The surface covered by the binder ran across helices, strands and loops of nuclear transport factor 2 from Shewanella. It mixed nonpolar side chains, including a tryptophan and prolines, with polar and acidic ones.

The target sequence was MISEQFGLGVVSSYIEFLNTGNFEGIASLYSKNAIVEDPIGSDKIVGRTAIRDFYRQAVLGVHQVNQLGQVRVANNEIAFPFEVILANDPTLTISVIDTFKLNDEGEIDTMRAFWGPGNVTSL

The starting design, a helical minibinder of 89 residues, was SREIAERLLRLVERDPGNALDIFVLANLFEIYGAEGTMDDEELISMIRRLVRVMRNIEENDKDIAPSIRERIRRRRERLERIVEELERR

In silico complex, binder last:
């Protein structure tokens, strides 16, 4: 069973890596055969290599990521609210809830990002 | 809505190297097409602008990872099908 403190560390690293453009660090959080669905309903991204490539492009669009509330850790699963402020227009934000499902080694096996049109807002 | 989509579209037309903005727009347009919450002619026009950006990236961006090029291609094809469906209505 993954500890709460370990789960909090995963989220802290994920956010820090997004904020510093460290897509290799992000990829290292994932298991070899992990699956990303971002947003829910989109084509899945399968495997650490494809996930690395995805985040390599995604970090170019990030001005800043802010955690918006408490991280929830339960039964090797994590859910947390955050916002992405867009690099090319920092008055635009995407409000997201991510969920992670961790394997027994503490790597992310599944990531699902919850956001839709109502979560893309401007100041 | 429509205002935010137009702002994003202008951003990707000006600087198409940011795949995040492109994927955000593709997601918005797919939902608008399914829900019918935007004027069809306006949505068709916006989708065609995004498709033009996506085609240029697919054809000319030599630095993009093959997996991302393929993801852009799949999204573009889906958007083109949405335009076809809207034009039949």
């Amino acid at each position: 069973m993954i500890s709460e403190q370990f789960g909090l560390g995963v989220v802290s690293s994920y956010i820090e890596f997004l904020n510093t453009g460290n897509f290799e660090g992000i990829a290292s959080l994932y298991s070899k055969n992990a699956i990303v669905e971002d947003p829910i309903g989109s084509d899945k991204i399968v495997g650490r290599t494809a996930i690395r490539d995805f985040y390599r492009q995604a970090v170019l669009g990030v001005h800043q990521v802010n955690q918006l509330g408490q991280v929830r850790v339960a039964n090797n699963e994590i859910a947390f609210p955050f916002e992405v402020i867009l690099a090319n227009d920092p008055t635009l934000t995407i409000s997201v809830i991510d969920t992670f499902k961790l394997n027994d080694e503490g790597e992310i096996d599944t990531m699902r990002a919850f956001w839709g049109p109502g979560n893309v807002t401007s100041l | 809505s429509r205002e935010i989509a137009e702002r994003l579209l202008r951003l990707v037309e000006r600087d198409p190297g940011n795949a995040l903005d492109i994927f955000v727009l593709a997601n918005l347009f797919e939902i608008y097409g399914a829900e019918g919450t935007m004027d069809d002619e306006e949505l068709i026009s916006m989708i065609r602008r995004l498709v033009r950006v996506m085609r240029n990236i697919e054809e000319n961006d030599k630095d993009i990872a093959p997996s991302i090029r393929e993801r852009i291609r799949r999204r573009r094809e889906r958007l083109e099908r949405i335009v076809e469906e809207l034009e039949r209505r």

Every structure and every effect on binding was a computational prediction, not an experimental measurement. Each mutant was made from the best binder so far, the current lead, and compared with it.

The first mutation, R7F in helix 1, was strongly disfavored by the calculation. The arginine had formed a salt bridge with target D89, hydrogen-bonded to target T91 and S122, and rested against target L92. Phenylalanine could supply none of those polar bonds, which probably explained why the mutant had no reliable bound pose.

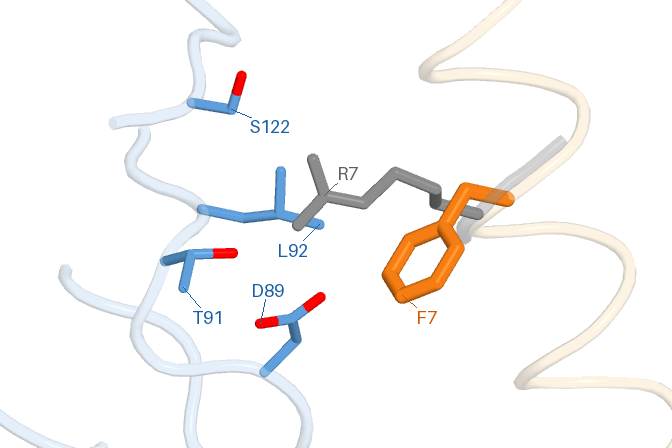
R7F is shown with target D89, T91, L92 and S122, with the old side chain gray, the new one orange and target residues blue. The close-ups each come from a single predicted structure, whose polar contacts are dashed; some don't hold up in repeat predictions, and the text doesn't count them.

With A19S, in helix 2, the modelled interface deteriorated. The alanine had packed against target Q57, and serine hydrogen-bonded to it instead, while binder R71 lost its bond to the backbone of target D43. A new hydrogen bond need not be a net gain, since a hydroxyl gives up water to make it.

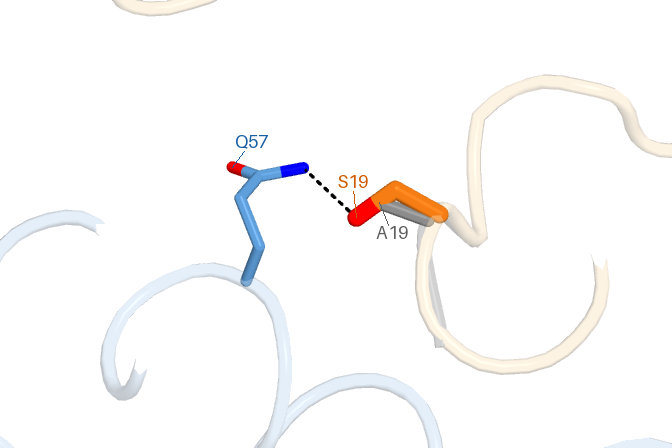
A19S is shown beside target Q57.

Next door, L20V underperformed in silico. Leucine had lain against target G61, and valine touched both G61 and A58. Although it reached another residue, the smaller side chain may have filled the space against this target helix less well.

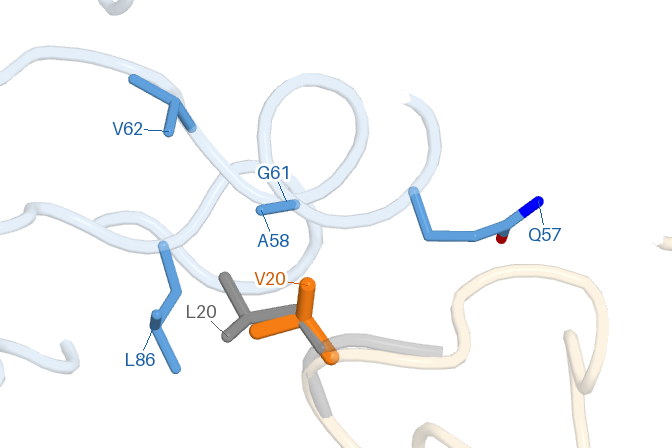
L20V is shown with target Q57, A58, G61, V62 and L86.

D21V, also in helix 2, was predicted to be helpful. The aspartate had hydrogen-bonded to target N88, whereas valine made no lasting target contact, and binder D15, in a loop, took over the bond to N88. Plausibly the binder kept this polar link while shedding a charge near the nonpolar part of the site. The mutant became the current lead.

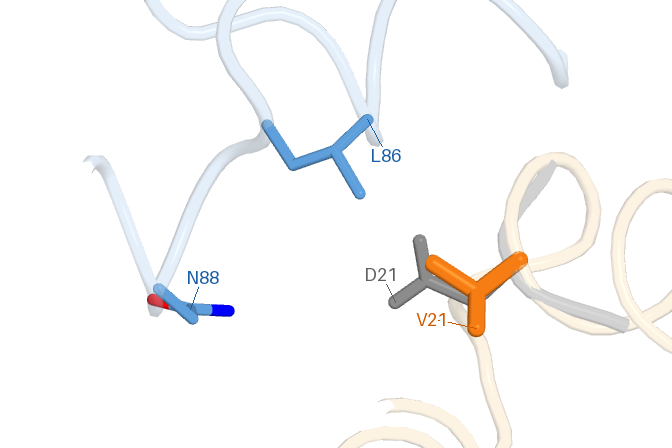
D21V is shown with target L86 and N88.

The calculation disfavored Y32V. The tyrosine, in helix 2, had packed against target P117, a contact valine did not maintain, and binder V24 also lost touch with target I94. Aromatic rings sit well against proline, and valine was probably too short to substitute.

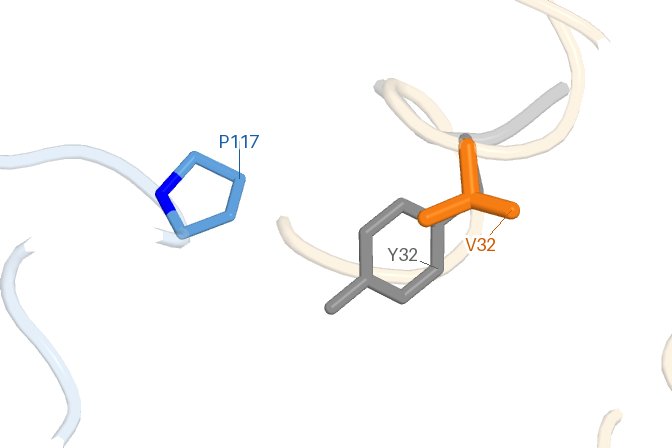
Y32V is shown beside target P117.

L11F, in helix 1, made the modelled interface deteriorate sharply. Leucine had touched target N88 and D89, but phenylalanine kept only N88, and the contact between binder V24 and target I94 disappeared. These modest changes did not readily explain so large a drop.

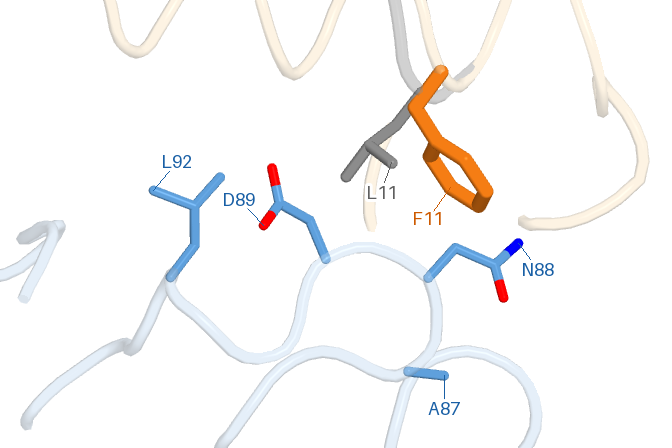
L11F is shown with target A87, N88, D89 and L92.

In helix 4, R71Q was predicted to be harmful. The arginine had hydrogen-bonded to the backbone of target D43 and lain along target I45. Glutamine merely grazed I45, and binder Y32 came away from target P117. The shorter, neutral side chain apparently could not span the gap to this acidic loop.

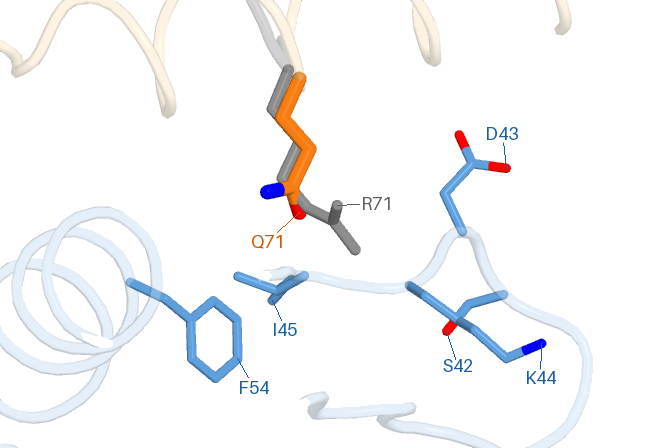
R71Q is shown with target S42, D43, K44, I45 and F54.

N27H, in helix 2, outperformed the current lead in silico. Asparagine and histidine both packed against target P39 and W115, so the partners were unchanged. A flat imidazole ring may simply have fitted the proline and tryptophan better than an amide did. The mutation was carried forward alongside D21V.

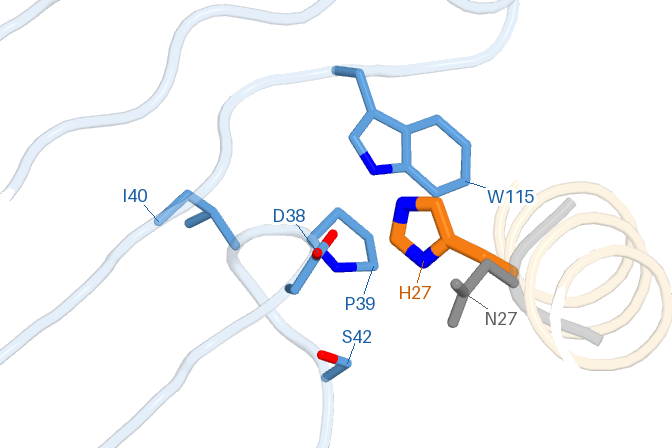
N27H is shown with target D38, P39, I40, S42 and W115.

A65S, in a binder loop, was predicted to be harmless but no real help. Serine kept the alanine's packing against target D53 and added a hydrogen bond to it. That bond perhaps only replaced one with water, and the alanine stayed.

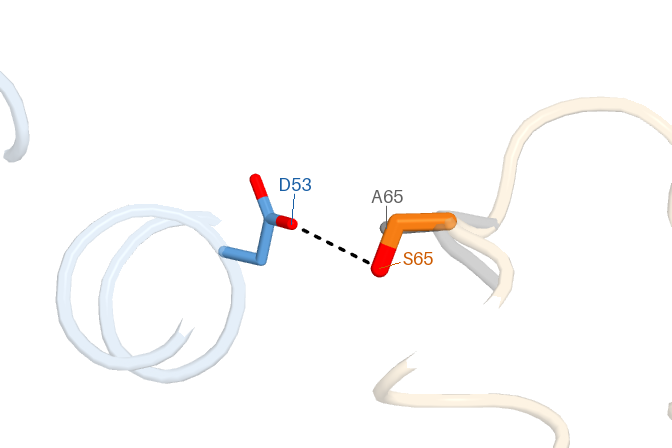
A65S is shown beside target D53.

R74K left the modelled interface about where it was and was not kept. This helix 4 arginine had formed a salt bridge with target D43 in the starting design, but only brushed it in the current lead, as did lysine. The positive charge was preserved, and the loss of binder Y32's contact with target P117 carried no evident net cost.

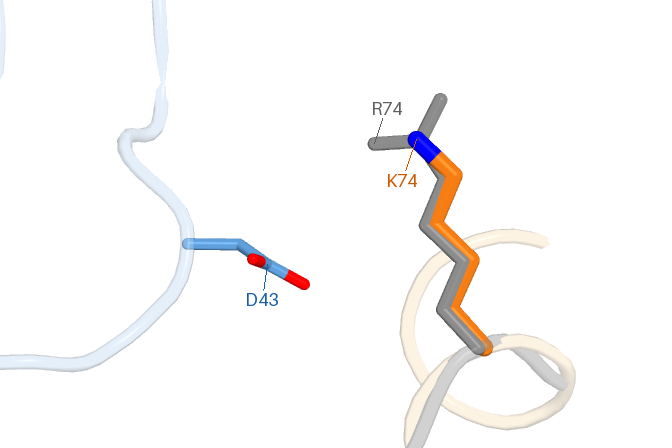
R74K is shown beside target D43.

S67H, also in helix 4, was disfavored by the calculation. In the current lead the serine lightly touched target A50 and D53, and histidine retained only the faint contact with D53. The ring may have been awkward so close to the target helix, though such slight contacts offered little explanation.

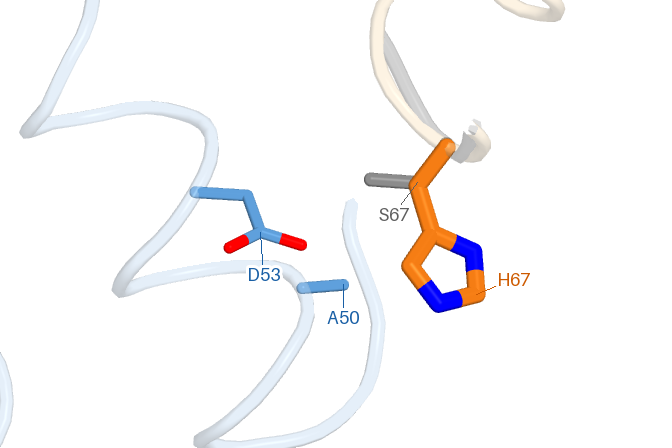
S67H is shown with target A50 and D53.

Back in the loop, A65I underperformed in silico. Isoleucine kept the contact with target D53 and reached target R56, and binder R74 regained its salt bridge with target D43. However, binder F23 and I68 both lost target F54, and binder D63 lost a backbone hydrogen bond to R56. Where alanine and serine had fitted, the bulkier residue seemed to disturb the surrounding packing.

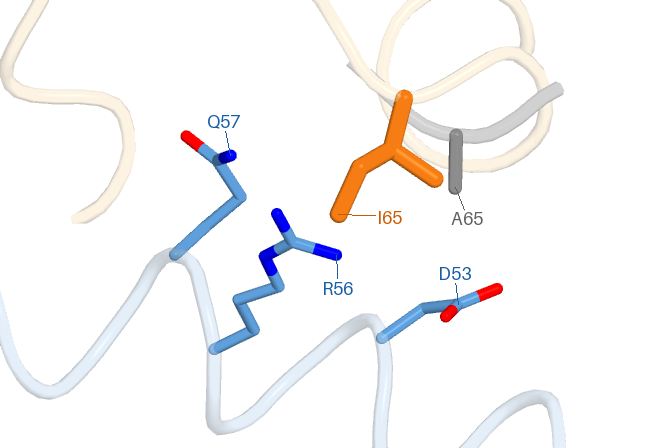
A65I is shown with target D53, R56 and Q57.

The calculation was indifferent to L11V. Valine touched target N88 but gave up the leucine's contact with target D89, while binder I4 gained one with target S122. Packing against D89 from this position thus looked dispensable, and the current lead stood.

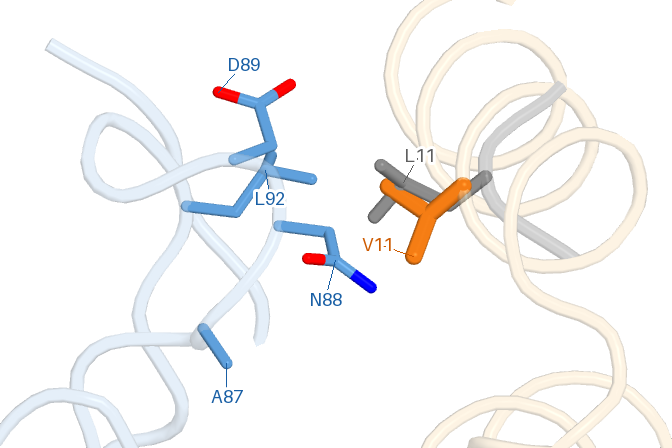
L11V is shown with target A87, N88, D89 and L92.

L20I was predicted to be neutral and was not adopted. Isoleucine traded the leucine's contact with target G61 for target F54 and A58, and binder I4 picked up target L92. Since isoleucine matches leucine in size but branches like valine, the earlier penalty for valine more likely reflected lost volume than shape.

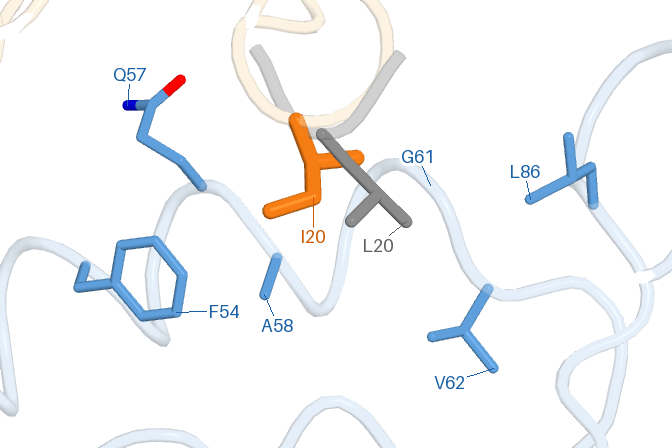
L20I is shown with target F54, Q57, A58, G61, V62 and L86.

With H27D, the modelled interface deteriorated severely. Aspartate still touched target P39 but lost the histidine's packing against target W115, although binder I4 gained target L92. It also put a negative charge near a loop carrying target D38 and D43. Both the missing ring contact and the charge could explain why it fared so much worse than histidine.

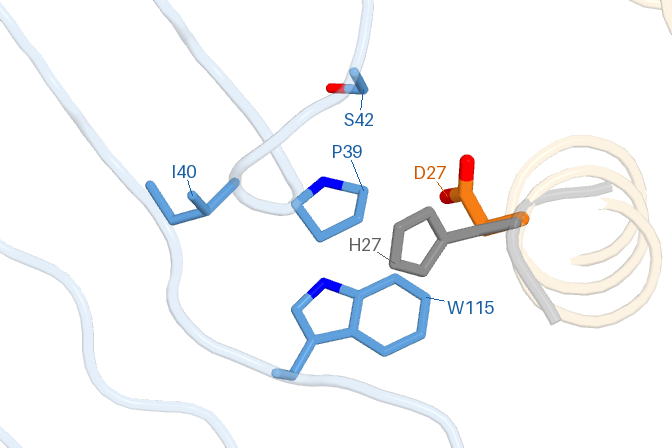
H27D is shown with target P39, I40, S42 and W115.

L11F, now tried in a lead containing H27, made no appreciable difference in silico and was set aside. Phenylalanine again kept target N88 and lost target D89. Binder I4 gained target L92 and S122, binder D63 lost its backbone bond to target R56, and this time binder V24 suffered no loss of packing. The earlier drop therefore seemed to reflect the background, or variability in the prediction, more than a lack of room for the ring.

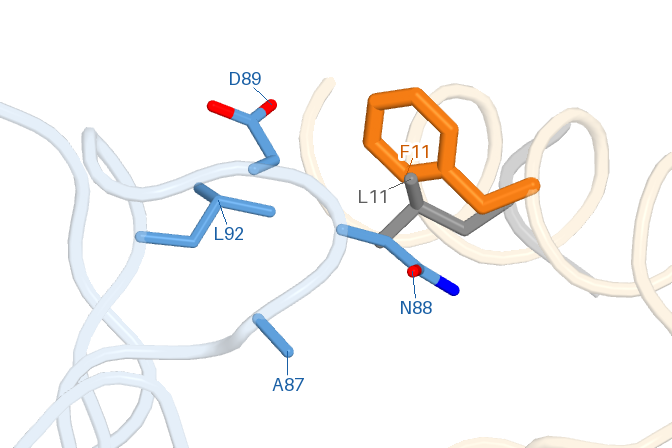
L11F is shown with target A87, N88, D89 and L92.

A19L was predicted to be harmless, with no gain to carry forward. Leucine packed against target Q57 just as alanine had. Taken with the serine result, this suggested that nonpolar character mattered more here than size.

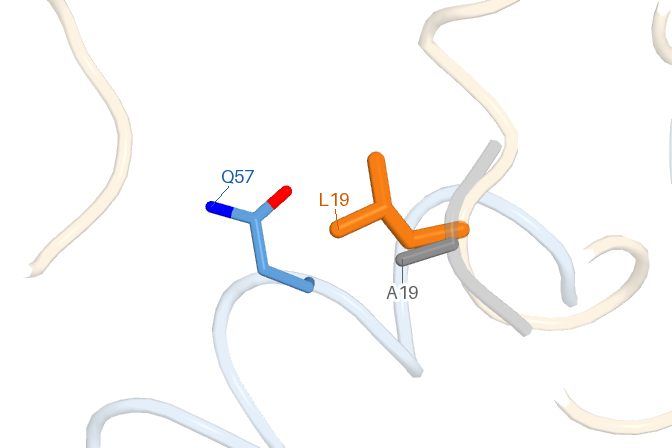
A19L is shown beside target Q57.

R75Y, in helix 4, was favored by the calculation. Neither arginine nor tyrosine did more than skim target S42. Elsewhere, binder L28 gained packing against target V120 and binder R71 gained a hydrogen bond to the backbone of target D38, while binder D63 lost its backbone bond to target R56. The benefit may have been indirect, through a shift in how the helices sat on the target. This mutant became the current lead.

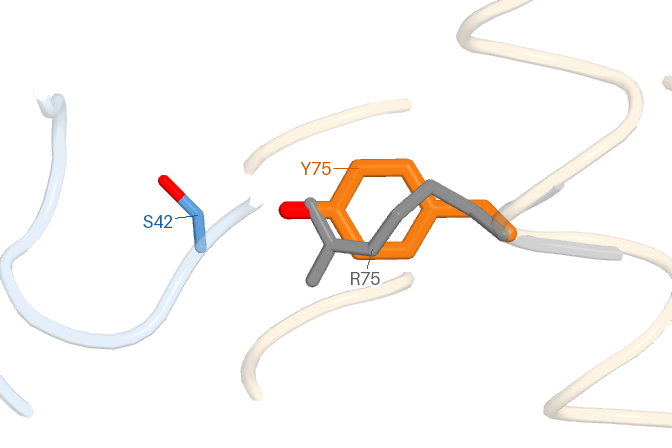
R75Y is shown beside target S42.

L28V, in helix 2, left the modelled interface essentially unchanged, so leucine was retained. Valine kept target P117 but no longer reached target V120. That recently gained contact was therefore unlikely to be the sole reason for the benefit of R75Y.

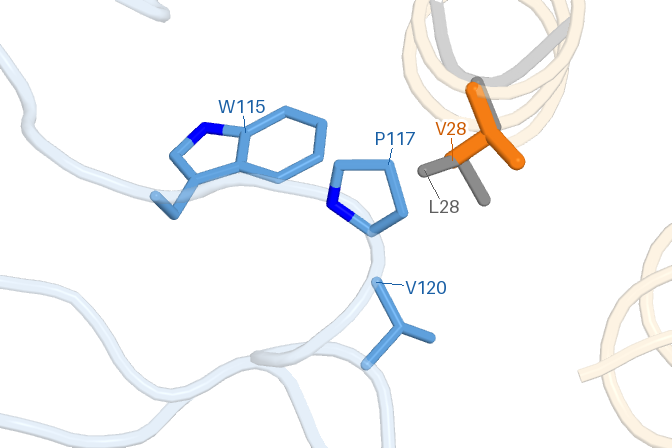
L28V is shown with target W115, P117 and V120.

The best design overall carried D21V+N27H+R75Y. It far outperformed the starting design in silico, and its interface was predicted with confidence.

Its sequence was SREIAERLLRLVERDPGNALVIFVLAHLFEIYGAEGTMDDEELISMIRRLVRVMRNIEENDKDIAPSIRERIRRYRERLERIVEELERR

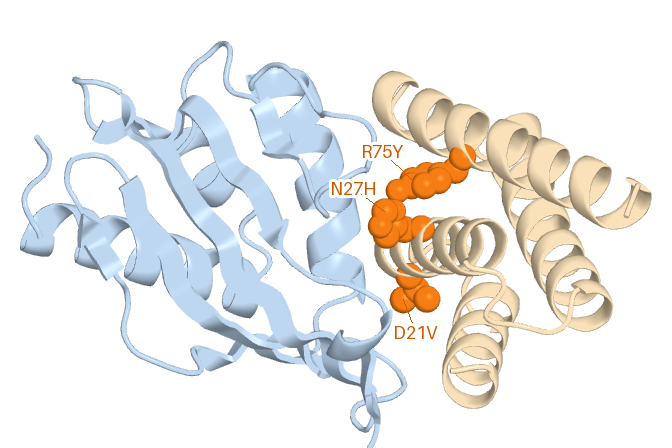
The final complex is shown with the target pale blue, the binder pale orange and the side chains that differ from the start as orange spheres.

What the predictions favored against this target was a largely nonpolar helix 2 flanked by long, basic side chains. On helix 2, they preferred histidine at binder position 27 against target P39 and W115, tyrosine at 32 against target P117, a leucine-sized residue at 20 and a nonpolar one at 19. Binder F23, V24 and I31 added packing against target F54, I94, W115 and P117, though they were never varied. On the flanks, the predictions favored arginine at 7 for target D89, T91 and S122, and arginine at 71 for the backbone of target D38 and D43. Binder R74 and R78 formed salt bridges with target D43 in the final model, and lysine had been tolerated at 74.

Away from the direct contacts, the calculation preferred valine to aspartate at binder position 21 and tyrosine to arginine at 75. Positions 11 and 28 accepted a smaller nonpolar residue, while 65 and 67, facing target D53, did best when small. The changes to avoid, by these predictions, were removing the arginine at 7 or 71, placing an acid at 27, shrinking 20 or 32, and adding bulk at 65 or 67. Serines that added a hydrogen bond at 19 or 65 brought no predicted gain in binding.